# Reshaping a minibinder against a bacterial DUF2892 protein

The starting design was a 73-residue minibinder modelled against a bacterial DUF2892 domain-containing protein. Structures and outcomes alike came from computation, with nothing measured in an assay.

Target: MSSIQQNSTHHDQADRVRRSTAQPVNQEIDRQTDENIRHFSGMGRSAILQRIDALDREWDVERVLEVNASSLAPSGLLLGLTANRKWFLLPGVVLPFLLQHGLQGWCPPLAILRRLGIRTRGEIDQEKYALLSALEQAPLNTHH

Starting design: DEEKEEMIEAFEKLIEILKEREDNPIVKAMVDEGEDMLERAKNGEGDDDPYFPPLYNMARFMAFAVLVLEALD

Folding the sequences together gives this model.
């Protein structure tokens, strides 16, 4: 599967994620992004490159949701078989929410992750592209 | 309609229950999101936005969270 197709799918889901996120939460995420851009742009080439590498490693909200669902559902099934049948509720709820997210691009756990500060891939890439642009424009004017 | 009003009442009860556990940051995020969704629903905001998440899906998630918290007791 090409990265272009994956990016297009994430872009559509990211649009829905921001639309369904409370405006103050989006504003705080955007404010922090702008602060990071200003901060690292002023620190010189090495710091910018290190930040870009960190941004490439940062988990977007979609990845966090998918990994948590993939971990919680089997854990709940195992605990339901071994400890208490109430744990079967965990896969019984988590998996339908994951399916809802795949079909609709939103689910309630996603909204919670947003309030915890987890960014979409598009938001992470916005910071990355701004820092790449600063790197190209500022090699002679960086003060350190 | 009447179903929306019943959902709002259930939503408020779930928020009240979850507020007793707000020392958990995940529970606090649920309460904050629920209160915002409730306020928007009471004001009629987002009803016609095809991307606005429905109250019933959030209510089910909060009810699940209550059940999990009680099971962990």
């Amino acid at each position: 599967m090409s990265s272009i197709q994956q990016n297009s799918t994430h872009h559509d889901q990211a649009d829905r994620v921001r639309r369904s996120t409370a405006q103050p939460v989006n504003q705080e995420i955007d404010r922090q992004t702008d602060e990071n851009i200003r901060h690292f742009s002023g620190m010189g080439r090495s710091a910018i490159l290190q930040r870009i590498d960190a941004l490439d490693r940062e988990w977007d909200v979609e990845r966090v949701l998918e990994v948590n669902a993939s971990s919680l559902a089997p854990s709940g099934l195992l605990l339901g078989l071994t400890a208490n049948r109430k744990w079967f509720l965990l896969p019984g709820v988590v998996l339908p929410f994951l399916l809802q997210h795949g079909l609709q691009g939103w689910c309630p756990p996603l909204a919670i992750l947003r309030r915890l500060g987890i960014r979409t891939r598009g938001e992470i890439d916005q910071e990355k592209y701004a820092l790449l642009s600063a790197l190209e424009q500022a090699p002679l004017n960086t003060h350190h | 309609d009447e179903e929306k009003e019943e959902m709002i009442e259930a939503f408020e009860k779930l928020i009240e229950i979850l507020k007793e556990r707000e020392d958990n940051p995940i529970v606090k995020a649920m309460v904050d999101e629920g209160e915002d969704m409730l306020e928007r629903a009471k004001n009629g905001e987002g009803d016609d936005d095809p991307y606005f998440p429905p109250l019933y899906n959030m209510a089910r998630f909060m009810a699940f969270a209550v059940l999990v918290l009680e099971a962990l007791d």

The binder sat on two helices and the loop between them. On helix 2, M30 lay against target I112, while D32 and E33 met target R115, E33 through a salt bridge. In the loop, Y51 touched target R19 and P53 touched target W106. On helix 3, N57, M58, F61 and F64 covered a largely nonpolar surface around target V93, F97 and P108.

Each mutant was built from and compared with the reference, the best design up to that point. All changes were in the binder.

## Mutant 1

M30->G + E33->Y + L72->W was predicted to come out far behind the reference. The mutant could not be placed reliably on the target. Glycine removed the side chain resting on target I112, and tyrosine removed a charge paired with target R115, so either loss may have mattered. L72 had made no consistent contact.

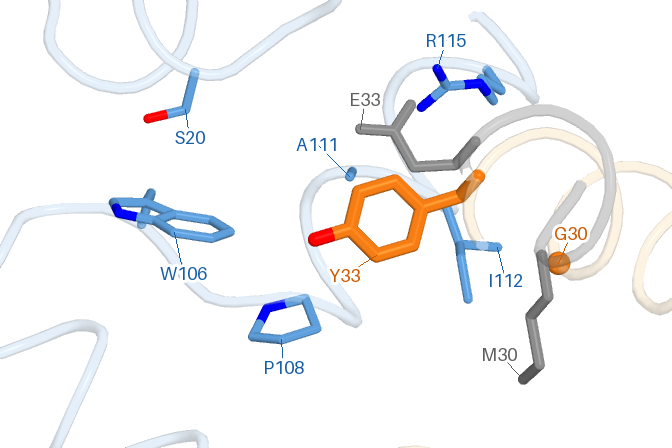
E33->Y and M30->G near target I112 and R115, with old side chains gray, new ones orange and target residues blue. These views use one predicted model apiece and draw its polar contacts as dashes; the text counts only contacts that most of the models share.

## Mutant 2

Carrying D32->Y + N57->D + F61->S, the design was modelled as a much weaker binder, with no dependable placement. F61 had spanned target F97, P108, P109 and I112, a greasy patch that serine would cover poorly. The other changes removed an acid beside target R115 and added one near target Q100 and P108, so blame could not be assigned.

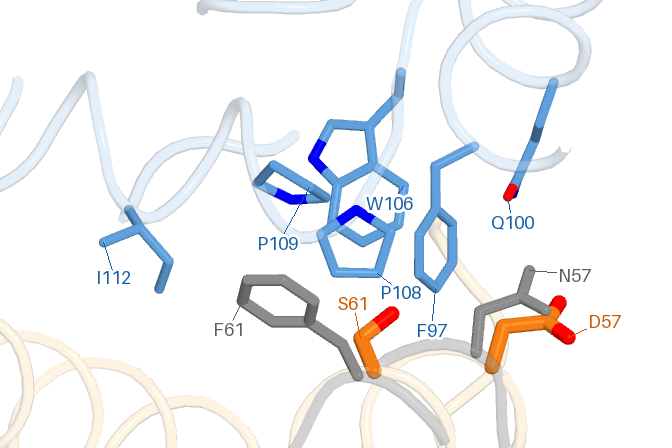
F61->S and N57->D laid onto the earlier pose, near target F97, Q100 and P108.

## Mutant 3

The predicted effect of Y51->A + F61->W + F64->Q was much weaker binding, and the new contacts were uncertain. The rings that had met target R19 and V93 were gone, while the one beside target P108 grew. Lost packing or crowding could each have contributed.

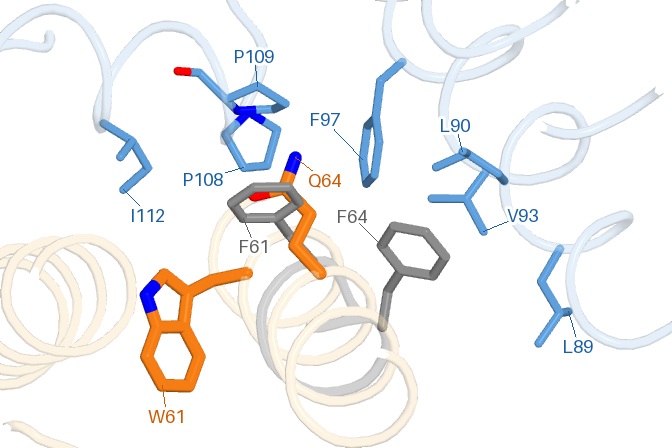
F61->W and F64->Q laid onto the earlier pose, near target V93, F97 and P108.

## Mutant 4

With D32->I + L67->Y + L72->G, the computed hold on the target was far looser, and no trustworthy arrangement emerged. Only D32 had made a steady contact, with target R115. Losing its charge may have hurt, but glycine could also have destabilized helix 3.

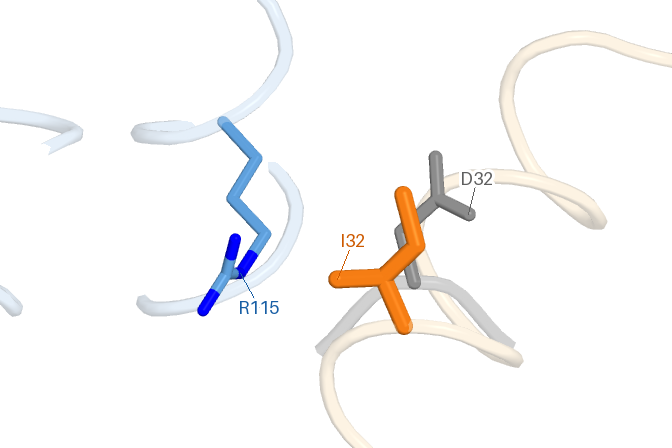
D32->I beside target R115.

## Mutant 5

F64->V left predicted affinity about as it was. Valine rested on target V93 just as phenylalanine had, suggesting that a smaller nonpolar group sufficed in this pose. The change was not kept.

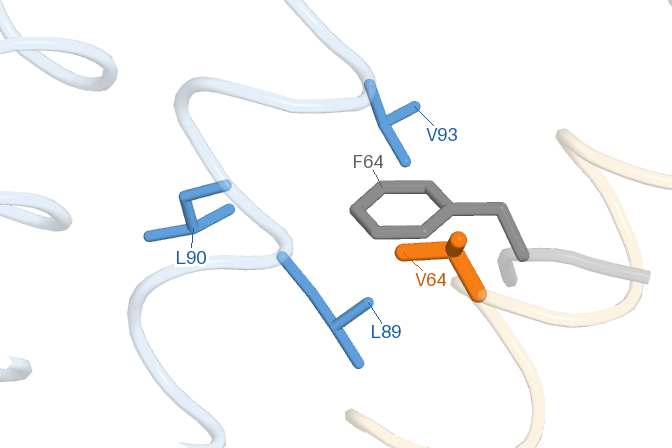
F64->V near target L89, L90 and V93.

## Mutant 6

A29->Y was expected to make a far looser binder than the reference. A29 had only grazed target I112, R115 and L116, and the mutant had no reliable placement. Probably there was too little room for a ring: a light contact need not mean spare space.

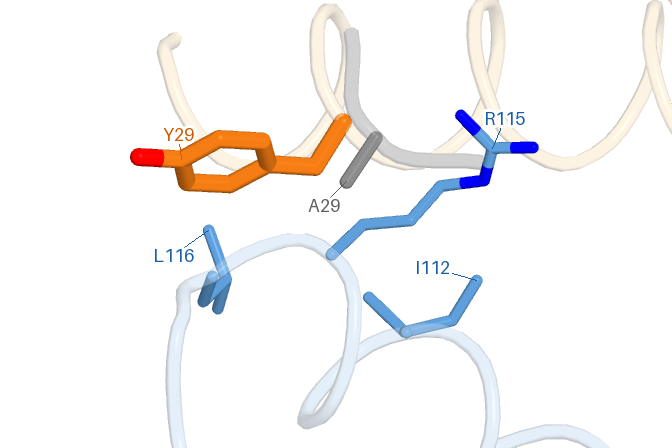
A29->Y laid onto the earlier pose, near target I112, R115 and L116.

## Mutant 7

P25->I + D32->V + E33->A came out far behind the reference in the prediction, without a clear binding mode. P25 had merely brushed target L116. Removing both acids beside target R115, and with them the salt bridge, was a plausible cause.

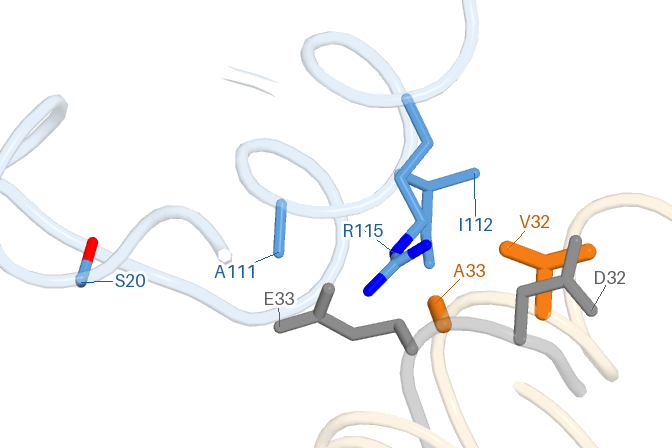
E33->A and D32->V laid onto the earlier pose, near target A111, I112 and R115.

## Mutant 8

Carrying Y51->F + F61->I + F64->K, the design was predicted to bind much more weakly, and its position was unresolved. Lysine brought a charge to the site that had faced nonpolar target V93, while isoleucine offered less surface to the patch around target P108. The hydroxyl lost near target R19 may also have counted.

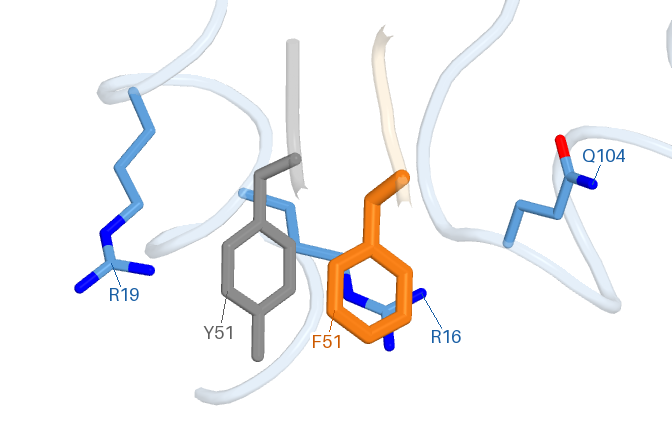
Y51->F laid onto the earlier pose, near target R16, R19 and Q104.

## Mutant 9

The modelled effect of F52->Y was stronger binding, and this mutant became the reference. F52 had lacked a steady partner, whereas Y52 lay against target L103 and Q104, its hydroxyl perhaps suiting that partly polar spot.

The whole binder also shifted. D36 gained a salt bridge to target R115, N57 reached target W106, and R60 reached target Q100. In exchange, M58 left target P108, and F61 left target F97 and P109. The benefit may have come from this reseating.

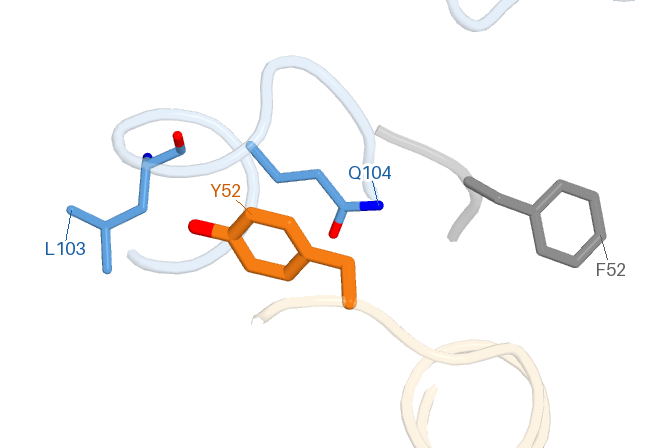
F52->Y near target L103 and Q104, with the old binder laid onto the new pose.

## Mutant 10

With M30->E + D49->I + R60->A, the predicted hold was far looser. E30 still touched target I112, but now set a charge against hydrocarbon, probably at a cost. A60 lost arginine's contacts with target F97, Q100 and P108, and I49 found no partner. The bridge from D36 to target R115 also disappeared.

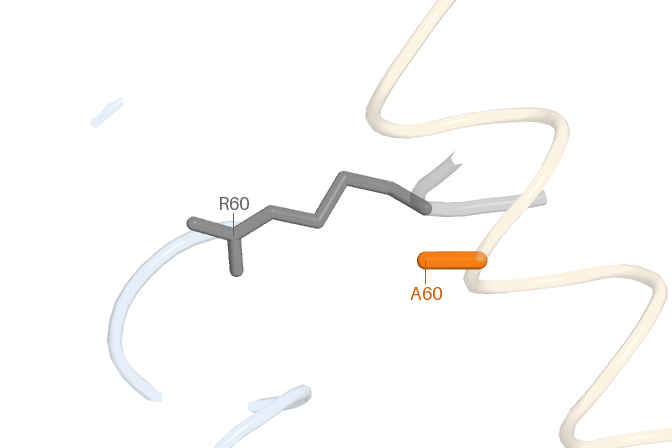
R60->A with the old binder laid onto the new pose and no target residue close enough to draw.

## Mutant 11

D48->N + R60->A + V66->R improved predicted affinity, and all three changes were carried forward. A60 kept only target P108 from arginine's contacts, and P53 replaced Y52 against target Q104. Positions 48 and 66 made no steady contact before or after, so the contacts did not explain the gain. Alanine at 60 was evidently tolerable in this setting.

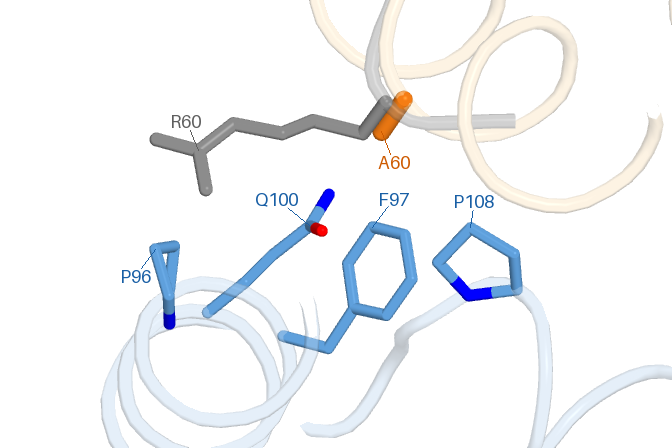
R60->A near target F97, Q100 and P108.

## Mutant 12

E33->D made the modelled binder far looser than the reference. Aspartate kept the salt bridge to target R115 but no longer touched target A111 and I112, and A29 slipped off target L116. Charge alone was apparently insufficient: glutamate's extra methylene seemed to supply both reach and packing.

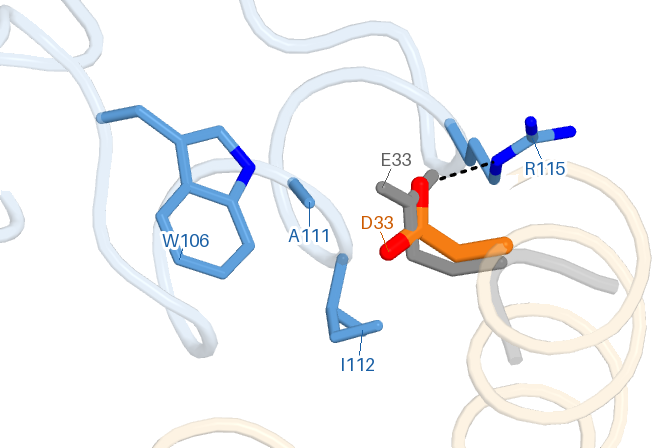
E33->D near target W106, A111, I112 and R115.

## Mutant 13

G46->Y + D49->I + P53->D was predicted to come out ahead, and became the reference. Where D49 had made no steady contact, I49 nestled against target S20, Q104 and W106. Y46 stayed free, and D53 only skimmed target Q104, which P50 now met. Hydrogen bonds formed from N48 to the backbone of target R19 and from E33 to target W106, while N57 lost one to target Q100.

Better loop packing was a plausible explanation, though no change was isolated. Since D49->I and R60->A had now both appeared in improved designs, M30->E became the main suspect in mutant 10.

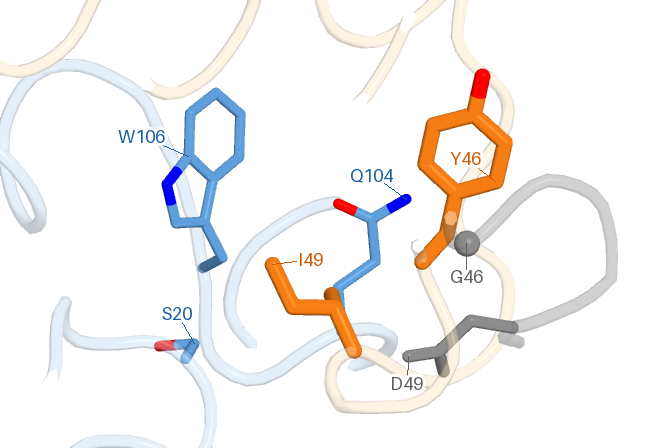
D49->I and G46->Y with target S20, Q104 and W106, the old binder laid onto the new pose.

## Mutant 14

Carrying E33->Q + P50->Q + F64->W, the design was computed to be a much weaker binder. Q33 kept its packing, but traded the salt bridge with target R115 for a hydrogen bond and lost the bond to target W106. Q50 left target Q104, as did the backbone hydrogen bond from Y51. F64 had by now moved onto target F97, P108, P109 and I112, and tryptophan lost the last of these. Any of these losses could have contributed.

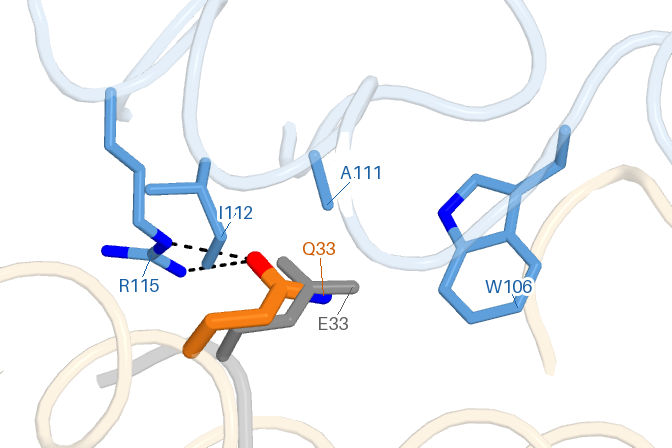
E33->Q near target W106, A111, I112 and R115.

## Mutant 15

The expected effect of N48->D + I49->D + A60->P was weaker binding. D48, unable to donate a side-chain hydrogen bond, lost the link to target R19, and D49 only grazed target R19 and S20. P60 added contacts with target F97 and Q100, but proline may have strained helix 3.

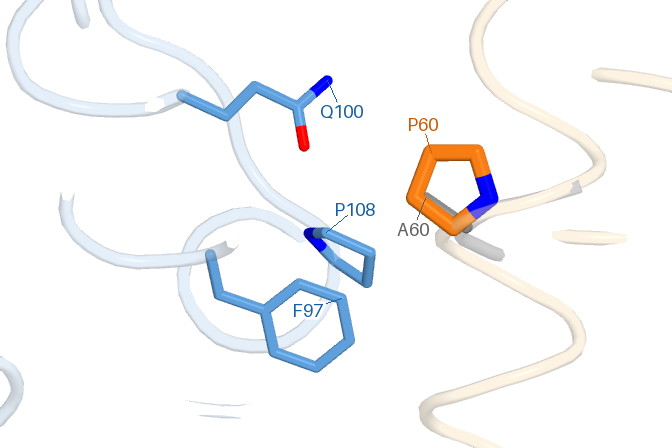
A60->P near target F97, Q100 and P108.

## Mutant 16

With N48->T + I49->N + P50->K, the modelled hold was looser. T48 lost the bond to target R19, N49 and K50 made only glancing contacts, and Y51 let go of target L103 and Q104. As in mutant 15, a polar residue at 49 accompanied loss of the bond from E33 to target W106, suggesting that the loop and helix 2 supported each other.

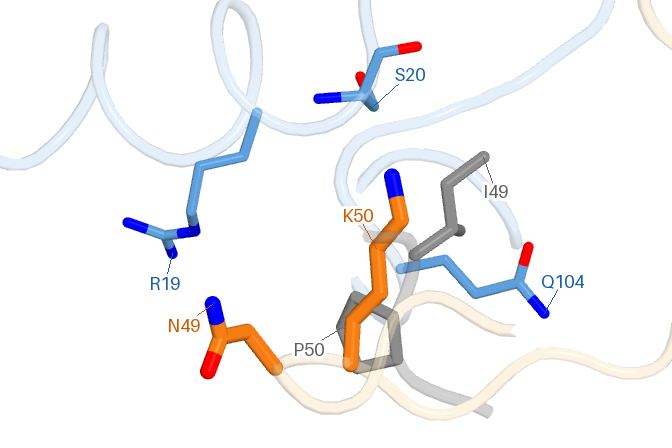
I49->N and P50->K near target R19, S20 and Q104, with the old binder laid onto the new pose.

## Mutant 17

I49->V left predicted affinity essentially unchanged, and isoleucine was retained. Valine still met target S20 and Q104 but fell short of target W106, so that particular contact seemed dispensable.

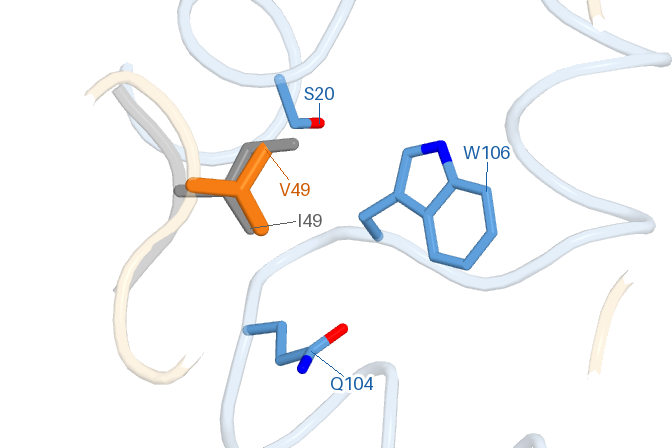
I49->V near target S20, Q104 and W106.

## Mutant 18

E33->D + M37->A + I49->F was predicted to make a far looser binder, with no credible placement. All three original residues had contacted target W106. E33->D had already been damaging alone, so the other two changes could not be judged.

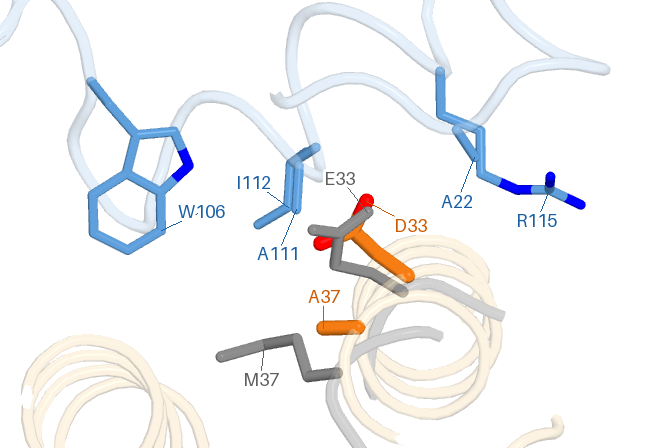
E33->D and M37->A near target W106, I112 and R115.

## The final design

Mutant 13 was the best overall, with far better predicted binding than the start. It carried G46->Y + D48->N + D49->I + F52->Y + P53->D + R60->A + V66->R.

Final design: DEEKEEMIEAFEKLIEILKEREDNPIVKAMVDEGEDMLERAKNGEYDNIPYYDPLYNMAAFMAFARLVLEALD

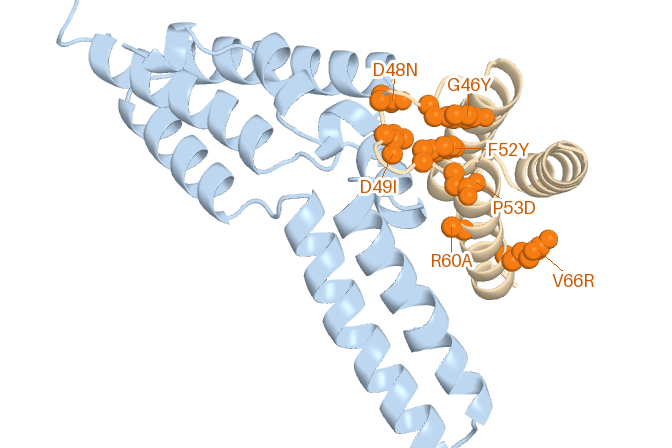
The whole final complex, target pale blue and binder pale orange, with side chains that differ from the start as orange spheres.

## What this target wanted

On helix 2, the predictions favored glutamate at 33, long enough to pack on target A111 and I112 while pairing with target R115, flanked by acidic D32 and D36. They also favored a small residue at 29 and, less certainly, a nonpolar one at 30.

In the loop, they favored isoleucine or valine at 49 against target S20 and Q104, alongside N48 bonding to target R19, and P50 and Y51 holding target Q104. Tyrosine at 52 was the only change to help alone, although it was not among the final contacts.

On helix 3, the favored design set nonpolar A60, F61, F64 and L67 over target V93, F97, P108, P109 and I112, with polar N57 bonding to target Q104.

The predictions most clearly disfavored shortening E33 or placing a bulky ring at 29. Combined changes also argued against neutralizing the acids near target R115, putting polar residues at 49, or facing the target's nonpolar surface with charged or polar side chains.